A phenylalanine on one helix of the target, a DNA cytosine methyltransferase from Gammaproteobacteria, offers a binder a broad aromatic surface. Beside it run a largely hydrophobic strand and, farther across, a second helix. Our binder is a 66-residue miniprotein. All structures and changes in binding described here are computational predictions, unconfirmed by measurement.

Target sequence: FDSKRSILGIPDPDFIFAFPSCTLLAHSGIKHVRQDNDVLSAADDAKMVEQLGNKYGCPWMVENPVGKLSSLWRKPDFYFHPRDFGGYVSPNEPVWPPKMPHCDNYTKKTCIWHGNGFVEPKRLPPPDGVEGVNFFWAWKFLGGRSERTKMLRSITPRGFARAVFQANYRE

Starting binder: MEKPIYAVVIKPATNEVKLKVSTEPEEIASYAGKGYIPIILKPKNVEQFKEKAKEVVKTYLELKNQ

Backbone model:
């Protein structure tokens, strides 16, 4: 691949990140098949991110909730909960949807894989006094299988997104 | 003034491509929850962004089709 890399010898893109999540197509009645297809799709997306990062020689990252992806691909580099980066969000910022805790002050154990000089962002918890919960709010307060509910359950925490960009997208 | 983030977001299921410019990292990251792969670029200007985006999309398609 040296000819392709020499054409792309400029570091571009600066970094690639993806948060492959199980994007569920609503198919009632075939639960185990749907779950397996979602995991295989996430694994394909993760491998594509790694291939792109390797081809450009640039940092890359994949995020996915704890699940089968580690078995189908490789061991995560680290884990986090959204609150671990909640200090990157001001308590005064509005939340959406309304049931989401301020400052991402909730838990949802999440795996991170990365490569090519990706910088693990510095953890910064929410300020003292910000109310939170020790569970994933979307499971507690959202029901149903709509596309909106699936998207909300797949939301990337704002604090983590900001932390990743602050650490890896300089200048 | 906040510096804009330039991203190409590619949906593997459909090969749909969108070009995004935003000052909010979470807006770019939100596309991952919709099944896109966000690819962050650092162009000098909008014209270079479009040129680099075409190259990235071409590379993505080549990798996908090998």
């Amino acid at each position: 691949f040296d000819s392709k890399r020499s054409i792309l010898g400029i570091p571009d893109p600066d970094f690639i990140f993806a948060f492959p999540s199980c994007t569920l197509l609503a198919h009632s009645g075939i639960k185990h098949v749907r779950q397996d297809n979602d995991v295989l799709s996430a694994a394909d997306d993760a491998k594509m991110v790694e291939q792109l990062g390797n081809k450009y020689g640039c940092p890359w990252m994949v995020e996915n909730p704890v699940g089968k992806l580690s078995s189908l691909w490789r061991k995560p580099d680290f884990y986090f909960h959204p609150r671990d980066f909640g200090g990157y969000v001001s308590p005064n910022e509005p939340v959406w949807p309304p049931k989401m805790p301020h400052c991402d002050n909730y838990t949802k154990k999440t795996c991170i894989w990365h490569g090519n000089g990706f910088v693990e962002p510095k953890r910064l918890p929410p300020p003292d006094g910000v109310e939170g919960v020790n569970f994933f709010w979307a499971w507690k307060f959202l029901g149903g299988r709509s596309e909106r509910t699936k998207m909300l359950r797949s939301i990337t925490p704002r604090g983590f997104a900001r932390a990743v960009f602050q650490a890896n997208y300089r200048e | 003034m906040e510096k804009p983030i330039y991203a190409v977001v590619i949906k593997p299921a459909t090969n749909e491509v969108k070009l995004k410019v935003s000052t909010e990292p979470e807006e770019i990251a939100s596309y991952a929850g919709k099944g896109y792969i966000p690819i962050i670029l650092k162009p000098k200007n909008v014209e270079q962004f479009k040129e680099k985006a075409k190259e990235v999309v071409k590379t993505y398609l080549e990798l996908k089709n090998q």

That phenylalanine is Phe165. At the start, the binder's third strand lies along target residues 15 to 18, its first helix faces Phe165 and Arg162, and its second helix faces Met48 through Tyr56. Each candidate makes substitutions in the binder and is compared with the baseline, the best design so far.

For Ala29→Tyr, the predicted binding outcome against the baseline is a wash. In the first helix, alanine touches target Thr156, whereas the tyrosine ring reaches Phe17, Phe19, Ala161 and Val164. Binder Lys34 meanwhile loses target Met151. Covering more hydrophobic surface does not guarantee a gain, and alanine stays.

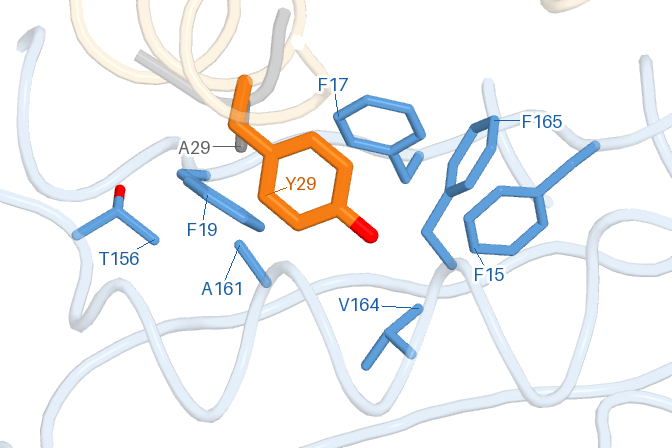
Ala29→Tyr near target Phe17, Phe19, Ala161 and Val164, with the old side chain gray, the new one orange and target residues blue. Here and below, any dashes link polar atoms that lie close in one sampled model; the text follows the consensus of the predictions, so the two can differ.

Our model estimates that Glu26→Trp/Ile37→Asn/Leu41→Phe/Lys42→Glu diminishes binding. Two salt bridges disappear, from Glu26 to target Arg162 and from Lys42 to target Asp14, and Glu42 now sets one negative charge beside another. Asn37 loses target Val49, while Phe41 keeps Pro13. The pose shifts, and binder Glu24 takes up Arg162. The charge reversal is a plausible cause, though it is not isolated.

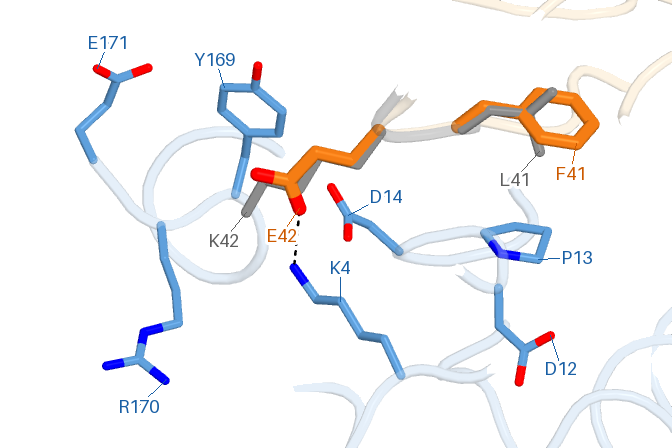
Lys42→Glu/Leu41→Phe near target Pro13, Asp14 and Tyr169.

With Pro25→Ala/Ala29→Ile/Lys52→Arg/Lys64→Glu, predicted affinity falls far below the baseline. Several contacts look attractive: Ala25 keeps target Phe165, Ile29 reaches Phe17, Phe19 and Phe165, and Arg52 forms a salt bridge with Asp12. But Glu64 only grazes target Met48, where lysine had rested, and the pose moves. These local changes do not readily explain so large a loss.

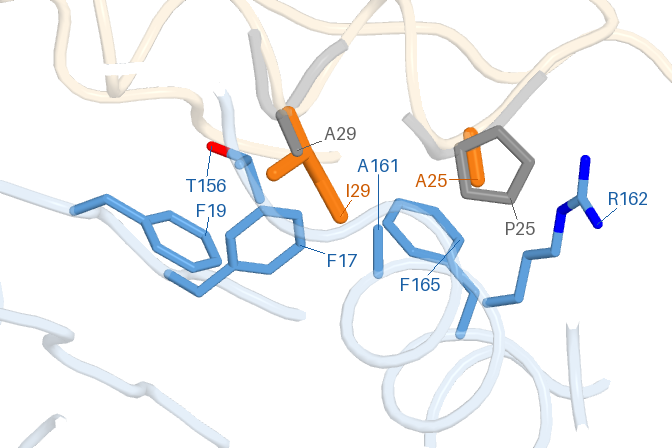
Ala29→Ile/Pro25→Ala near target Phe17, Phe19 and Phe165.

The computed outcome for Lys3→Arg/Glu26→Asp/Ile39→Arg/Ile40→Val is a large loss. No reliable binding arrangement emerges, so we can read only the old contacts: Lys3 with target Glu171, Glu26 with Arg162, and the two strand isoleucines with Phe15, Ile16 and nearby rings. Placing a charged arginine against hydrophobic Ile16 may be costly, but any of the substitutions could contribute.

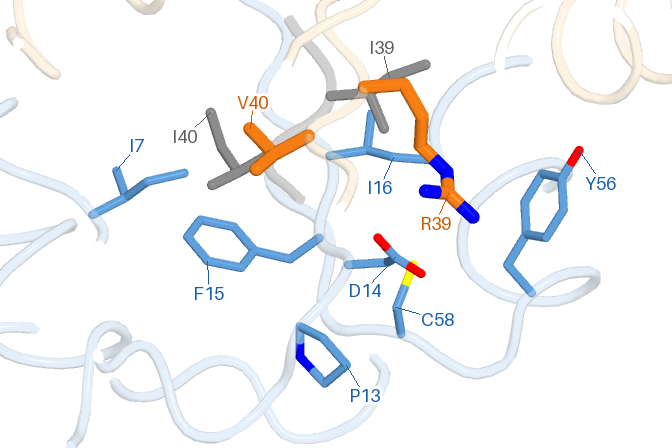
Ile40→Val/Ile39→Arg near target Asp14, Phe15 and Ile16.

Pro38→Val is estimated to boost binding. In the third strand, proline lies against target Phe17 and Ala18 but has no amide hydrogen to donate. Valine has one and also suits a strand. It keeps the Phe17 contact and adds a backbone hydrogen bond to that residue, so better strand pairing is the likely explanation. The first helix adjusts too: Ile28 gains target Phe165 and Ala32 gains Phe17 and Ala18, while Ala29 leaves Thr156. This candidate becomes the baseline.

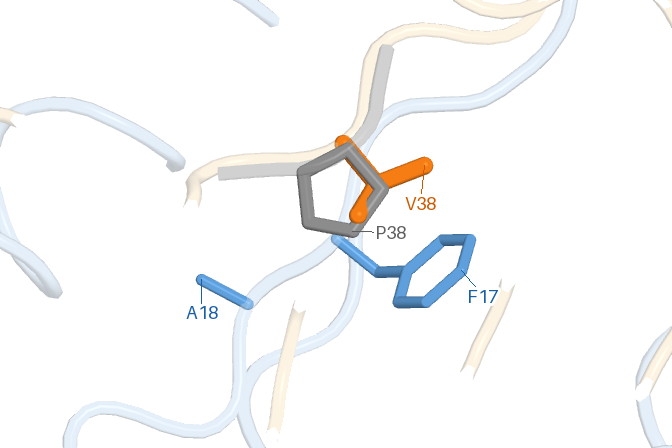
Pro38→Val beside target Phe17 and Ala18.

With Asn15→Asp, predicted affinity about matches the baseline. Neither side chain at this second-strand position makes lasting contact with the target, which may be why the added charge matters little. Asparagine stays.

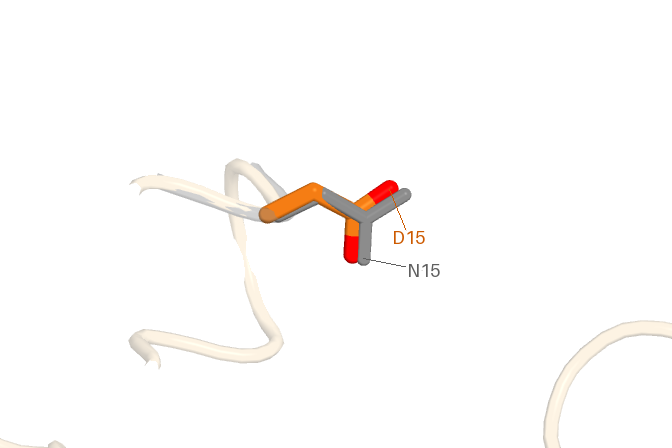
Asn15→Asp, with no target residue near enough to draw.

For Lys52→Arg, the modelled outcome is a wash. In the current baseline, this second-helix lysine touches target Ile10 and forms a salt bridge with Asp12. Arginine keeps Ile10 but trades the bridge for a hydrogen bond to the Pro11 backbone. The exchange appears roughly even, and lysine stays.

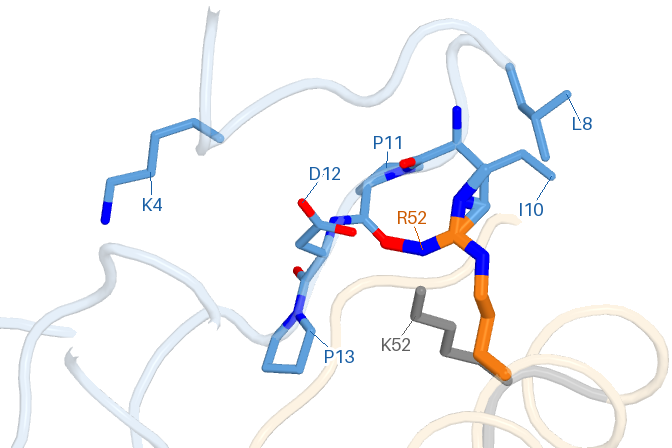
Lys52→Arg near target Ile10, Pro11 and Asp12.

Our model estimates that Pro25→Ala/Pro43→Ala/Glu55→Arg/Thr59→Ser sharply diminishes binding. Arg55 removes a like-charge encounter with target Asp12 and trades a hydrogen bond to Tyr56 for one to the Leu8 backbone. Ala25 and Ser59 preserve their predecessors' contacts. Position 43 has no steady partner, yet neighboring Lys42 loses target Tyr169 and Arg170. Removing the rigid proline may loosen this loop, although Pro25→Ala is also suspect, having now appeared in two large losses.

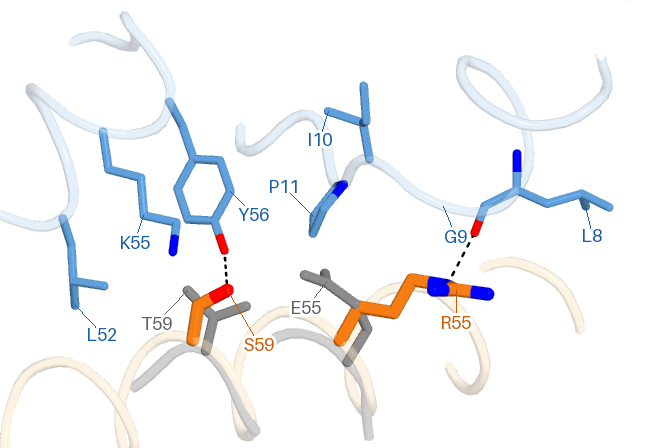
Glu55→Arg/Thr59→Ser near target Leu8, Pro11, Lys55 and Tyr56.

Tyr60→Phe leaves predicted affinity about level with the baseline. Both rings rest on target Met48 and Leu52 from the second helix, suggesting that the ring does the work and the hydroxyl adds little. Tyrosine is retained.

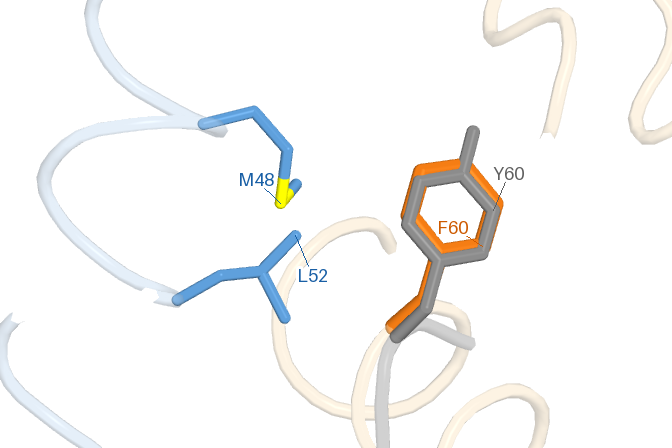
Tyr60→Phe against target Met48 and Leu52.

For Gln48→Trp, the predicted outcome is a large loss. Glutamine, in the second helix, touches target Ile10, and tryptophan spreads over Gly9, Ile10 and Pro11. Elsewhere, binder Leu41 loses target Pro13, and Lys42 loses both its Asp14 salt bridge and its Tyr169 contact. The bulky ring seems to gain its local contacts at the expense of the loop following the third strand.

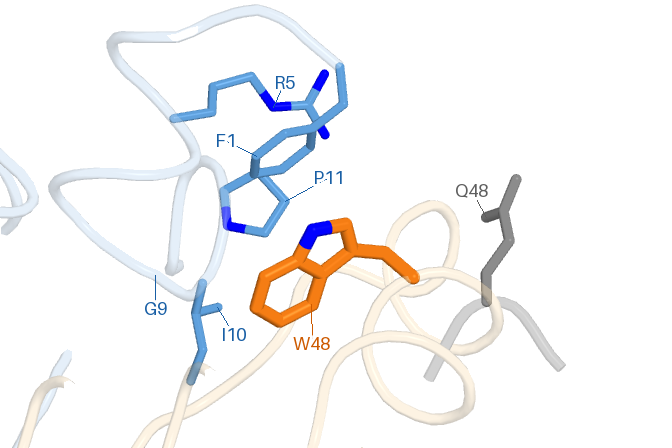
Gln48→Trp near target Gly9, Ile10 and Pro11.

Pro25→Leu/Ile40→Tyr/Glu55→Ala/Val56→Phe is estimated to diminish binding. Ile40 makes backbone hydrogen bonds with target Asp14 and Phe15. Tyrosine loses these, along with contact to Phe15 and Phe17, keeping only Phe165 and Tyr169. Leu25 adds target Arg162, Ala55 gives up Tyr56, and Phe56 moves from Pro13 to Leu52 and Tyr56. A ring too large to let the strands pair is a reasonable, unproven explanation.

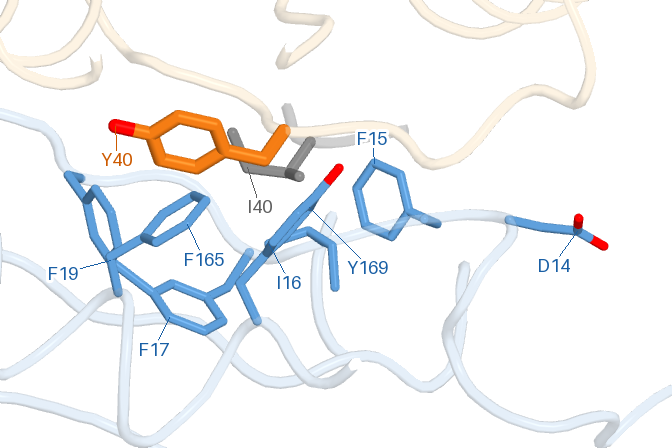
Ile40→Tyr among target Phe15, Phe17, Phe165 and Tyr169.

With Glu26→Tyr/Tyr36→Val/Ile40→Leu/Thr59→Tyr, computed affinity decreases relative to the baseline. Leu40 preserves the isoleucine's contacts, and Val36 and Gly35 gain backbone hydrogen bonds with target Phe19. However, Tyr26 forfeits the salt bridge to target Arg162, and Tyr59 reaches Leu52 but loses the hydrogen bond to Tyr56. Those polar losses may outweigh the longer strand pairing.

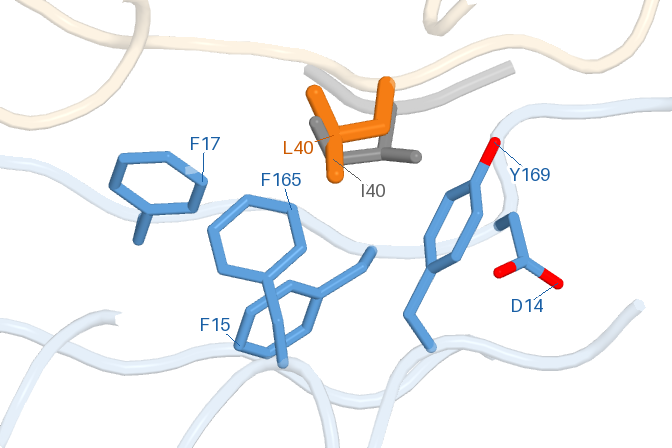
Ile40→Leu among target Phe15, Phe17, Phe165 and Tyr169.

The predicted outcome for Ile37→Ala/Lys42→Arg/Pro43→Val/Leu63→Lys is a large loss. The complex cannot be modelled with confidence. In the baseline, Ile37 and Leu63 cover the target helix at Met48, Val49 and Leu52, so shrinking one and charging the other could weaken that hydrophobic patch. The changes to Lys42, partner of target Asp14, and to the adjacent proline may also count.

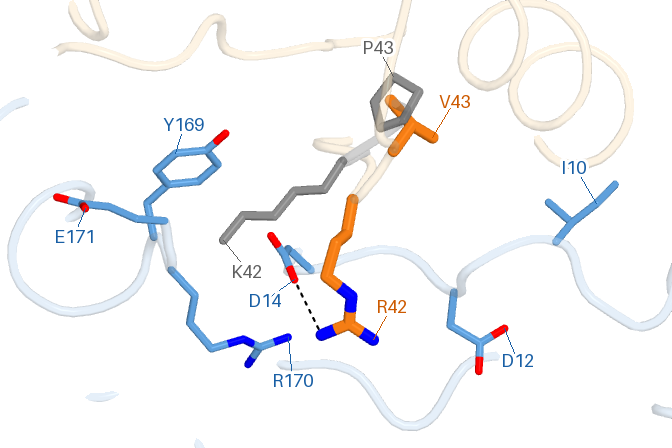
Lys42→Arg/Pro43→Val near target Asp14, Tyr169 and Arg170.

Our model estimates that Ser30→Lys/Gly33→Asn/Ile39→Val/Leu63→Arg diminishes binding. Arg63 keeps target Met48 but loses the leucine's contacts with Gln51 and Leu52, and it brings positive charge close to Lys55. Asn33 gains hydrogen bonds to target Thr156, Val39 retains Pro13 and Ile16, and Lys30 has no steady partner. Position 63 is the likeliest culprit, since both positive residues tried there accompany losses, though neither is tested alone.

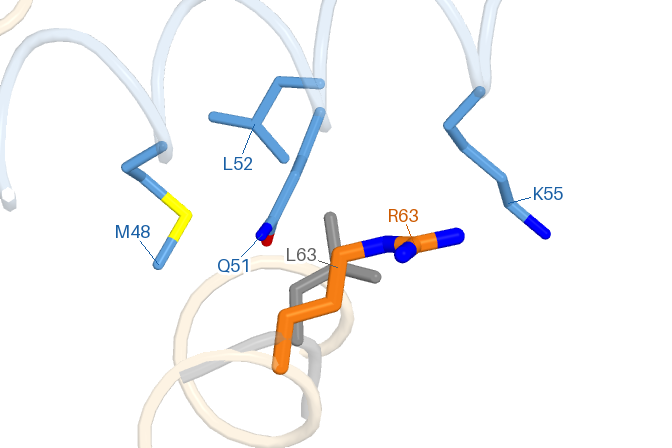
Leu63→Arg near target Met48, Gln51, Leu52 and Lys55.

With Val9→Leu/Glu24→Lys/Ile40→Val/Phe49→Leu, predicted affinity increases over the baseline. Only position 40 steadily touches the target. Valine keeps the backbone bonds to Asp14 and Phe15 and the contacts with Phe15, Phe165 and Tyr169, while trading Phe17 for Asp14. Binder Pro25 also gains target Arg162. These modest changes do not clearly explain the gain, and no single substitution earns the credit. Valine at 40, also part of an earlier large loss, is evidently tolerated here. All four substitutions enter the new baseline.

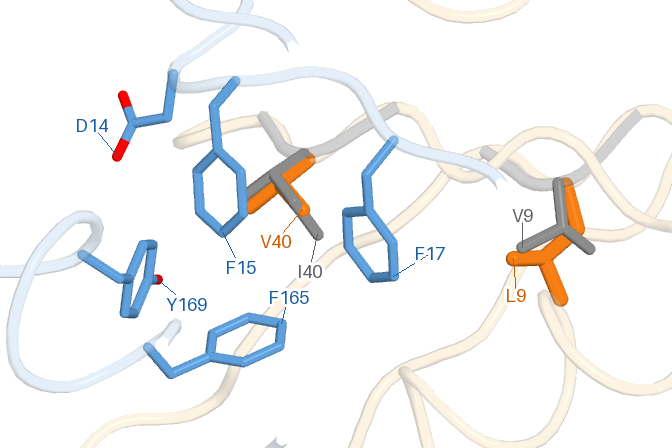
Ile40→Val/Val9→Leu with target Asp14, Phe15, Phe165 and Tyr169.

For Gly33→Phe/Val40→Ile/Leu41→Ile/Val56→Ala, the computed outcome is a loss. Phe33 gains contact with target Phe19 and Ile155, and Ile40 recovers Phe17. But Ile41 only brushes target Pro13, where leucine sat firmly, and Ala56 gives up Pro11. Weaker packing on this target loop may be responsible, and the result does not separate valine from isoleucine at 40.

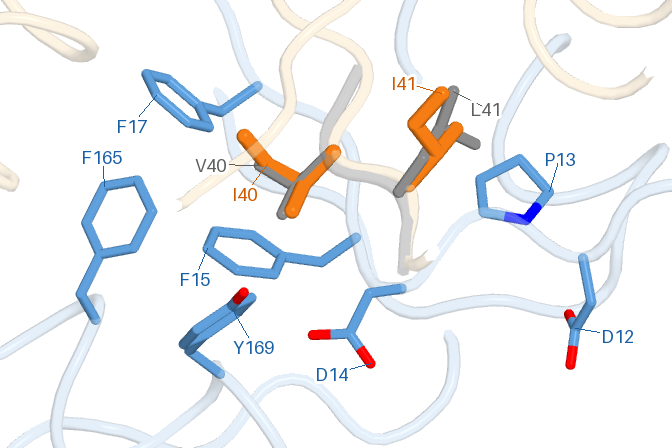
Val40→Ile/Leu41→Ile near target Pro13, Phe15 and Phe17.

Thr14→Trp is estimated to diminish binding. Neither residue at this loop position holds a steady target contact. Elsewhere, binder Pro25 loses target Arg162 and Phe165, and Pro4 loses its hydrogen bond to Tyr169. Lys52 gains a salt bridge to target Asp12, but Glu55 approaches the same negative charge. The effect appears indirect, and the contacts do not reveal how it arises. Threonine stays.

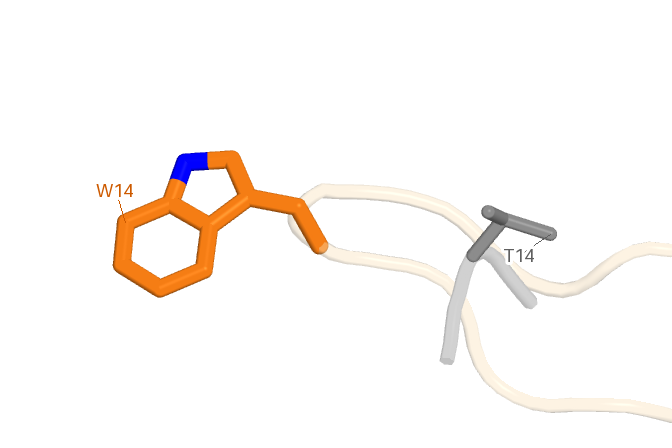
Thr14→Trp, with the old binder overlaid on the new pose and no target residue near enough to draw.

The best design overall carries Val9→Leu/Glu24→Lys/Pro38→Val/Ile40→Val/Phe49→Leu. It is predicted to bind far better than the starting design, with a confidently modelled interface.

Final binder: MEKPIYAVLIKPATNEVKLKVSTKPEEIASYAGKGYIVIVLKPKNVEQLKEKAKEVVKTYLELKNQ

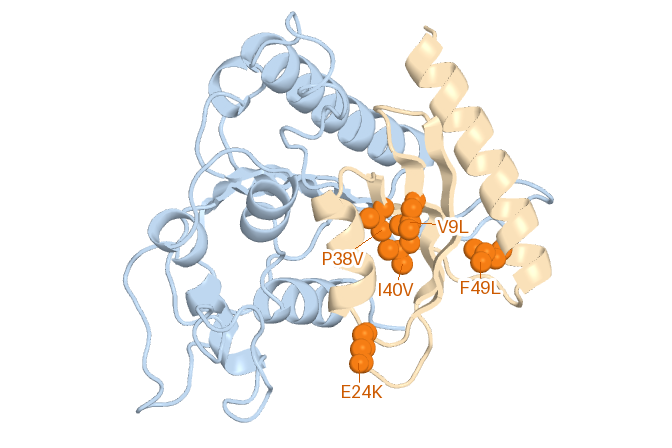
The final complex, with the target pale blue, the binder pale orange and side chains that differ from the start shown as orange spheres.

For this target, the predictions favor a binder strand that pairs with Asp14, Phe15 and Phe17. Binder position 38 benefits from a residue that can donate a backbone hydrogen bond, as valine does. At 40, valine, isoleucine and leucine all preserve the pairing while touching target Phe165 and Tyr169. Around this core, the favored design places hydrophobic side chains at 37, 39 and 41, Pro25 and Ile28 against target Phe165, and a ring at 60 and leucine at 63 against target Met48 and Leu52.

Polar contacts complete the predicted interface: binder Glu26 with target Arg162, Lys42 with target Asp14, and Thr59 with target Tyr56. The predictions argue most directly against proline at 38 and tryptophan at 14 or 48. With less certainty, because these substitutions come in groups, they also disfavor tyrosine at 40, rings at 26, negative charge at 42, positive charge at 39 or 63, and replacing the prolines at 25 and 43.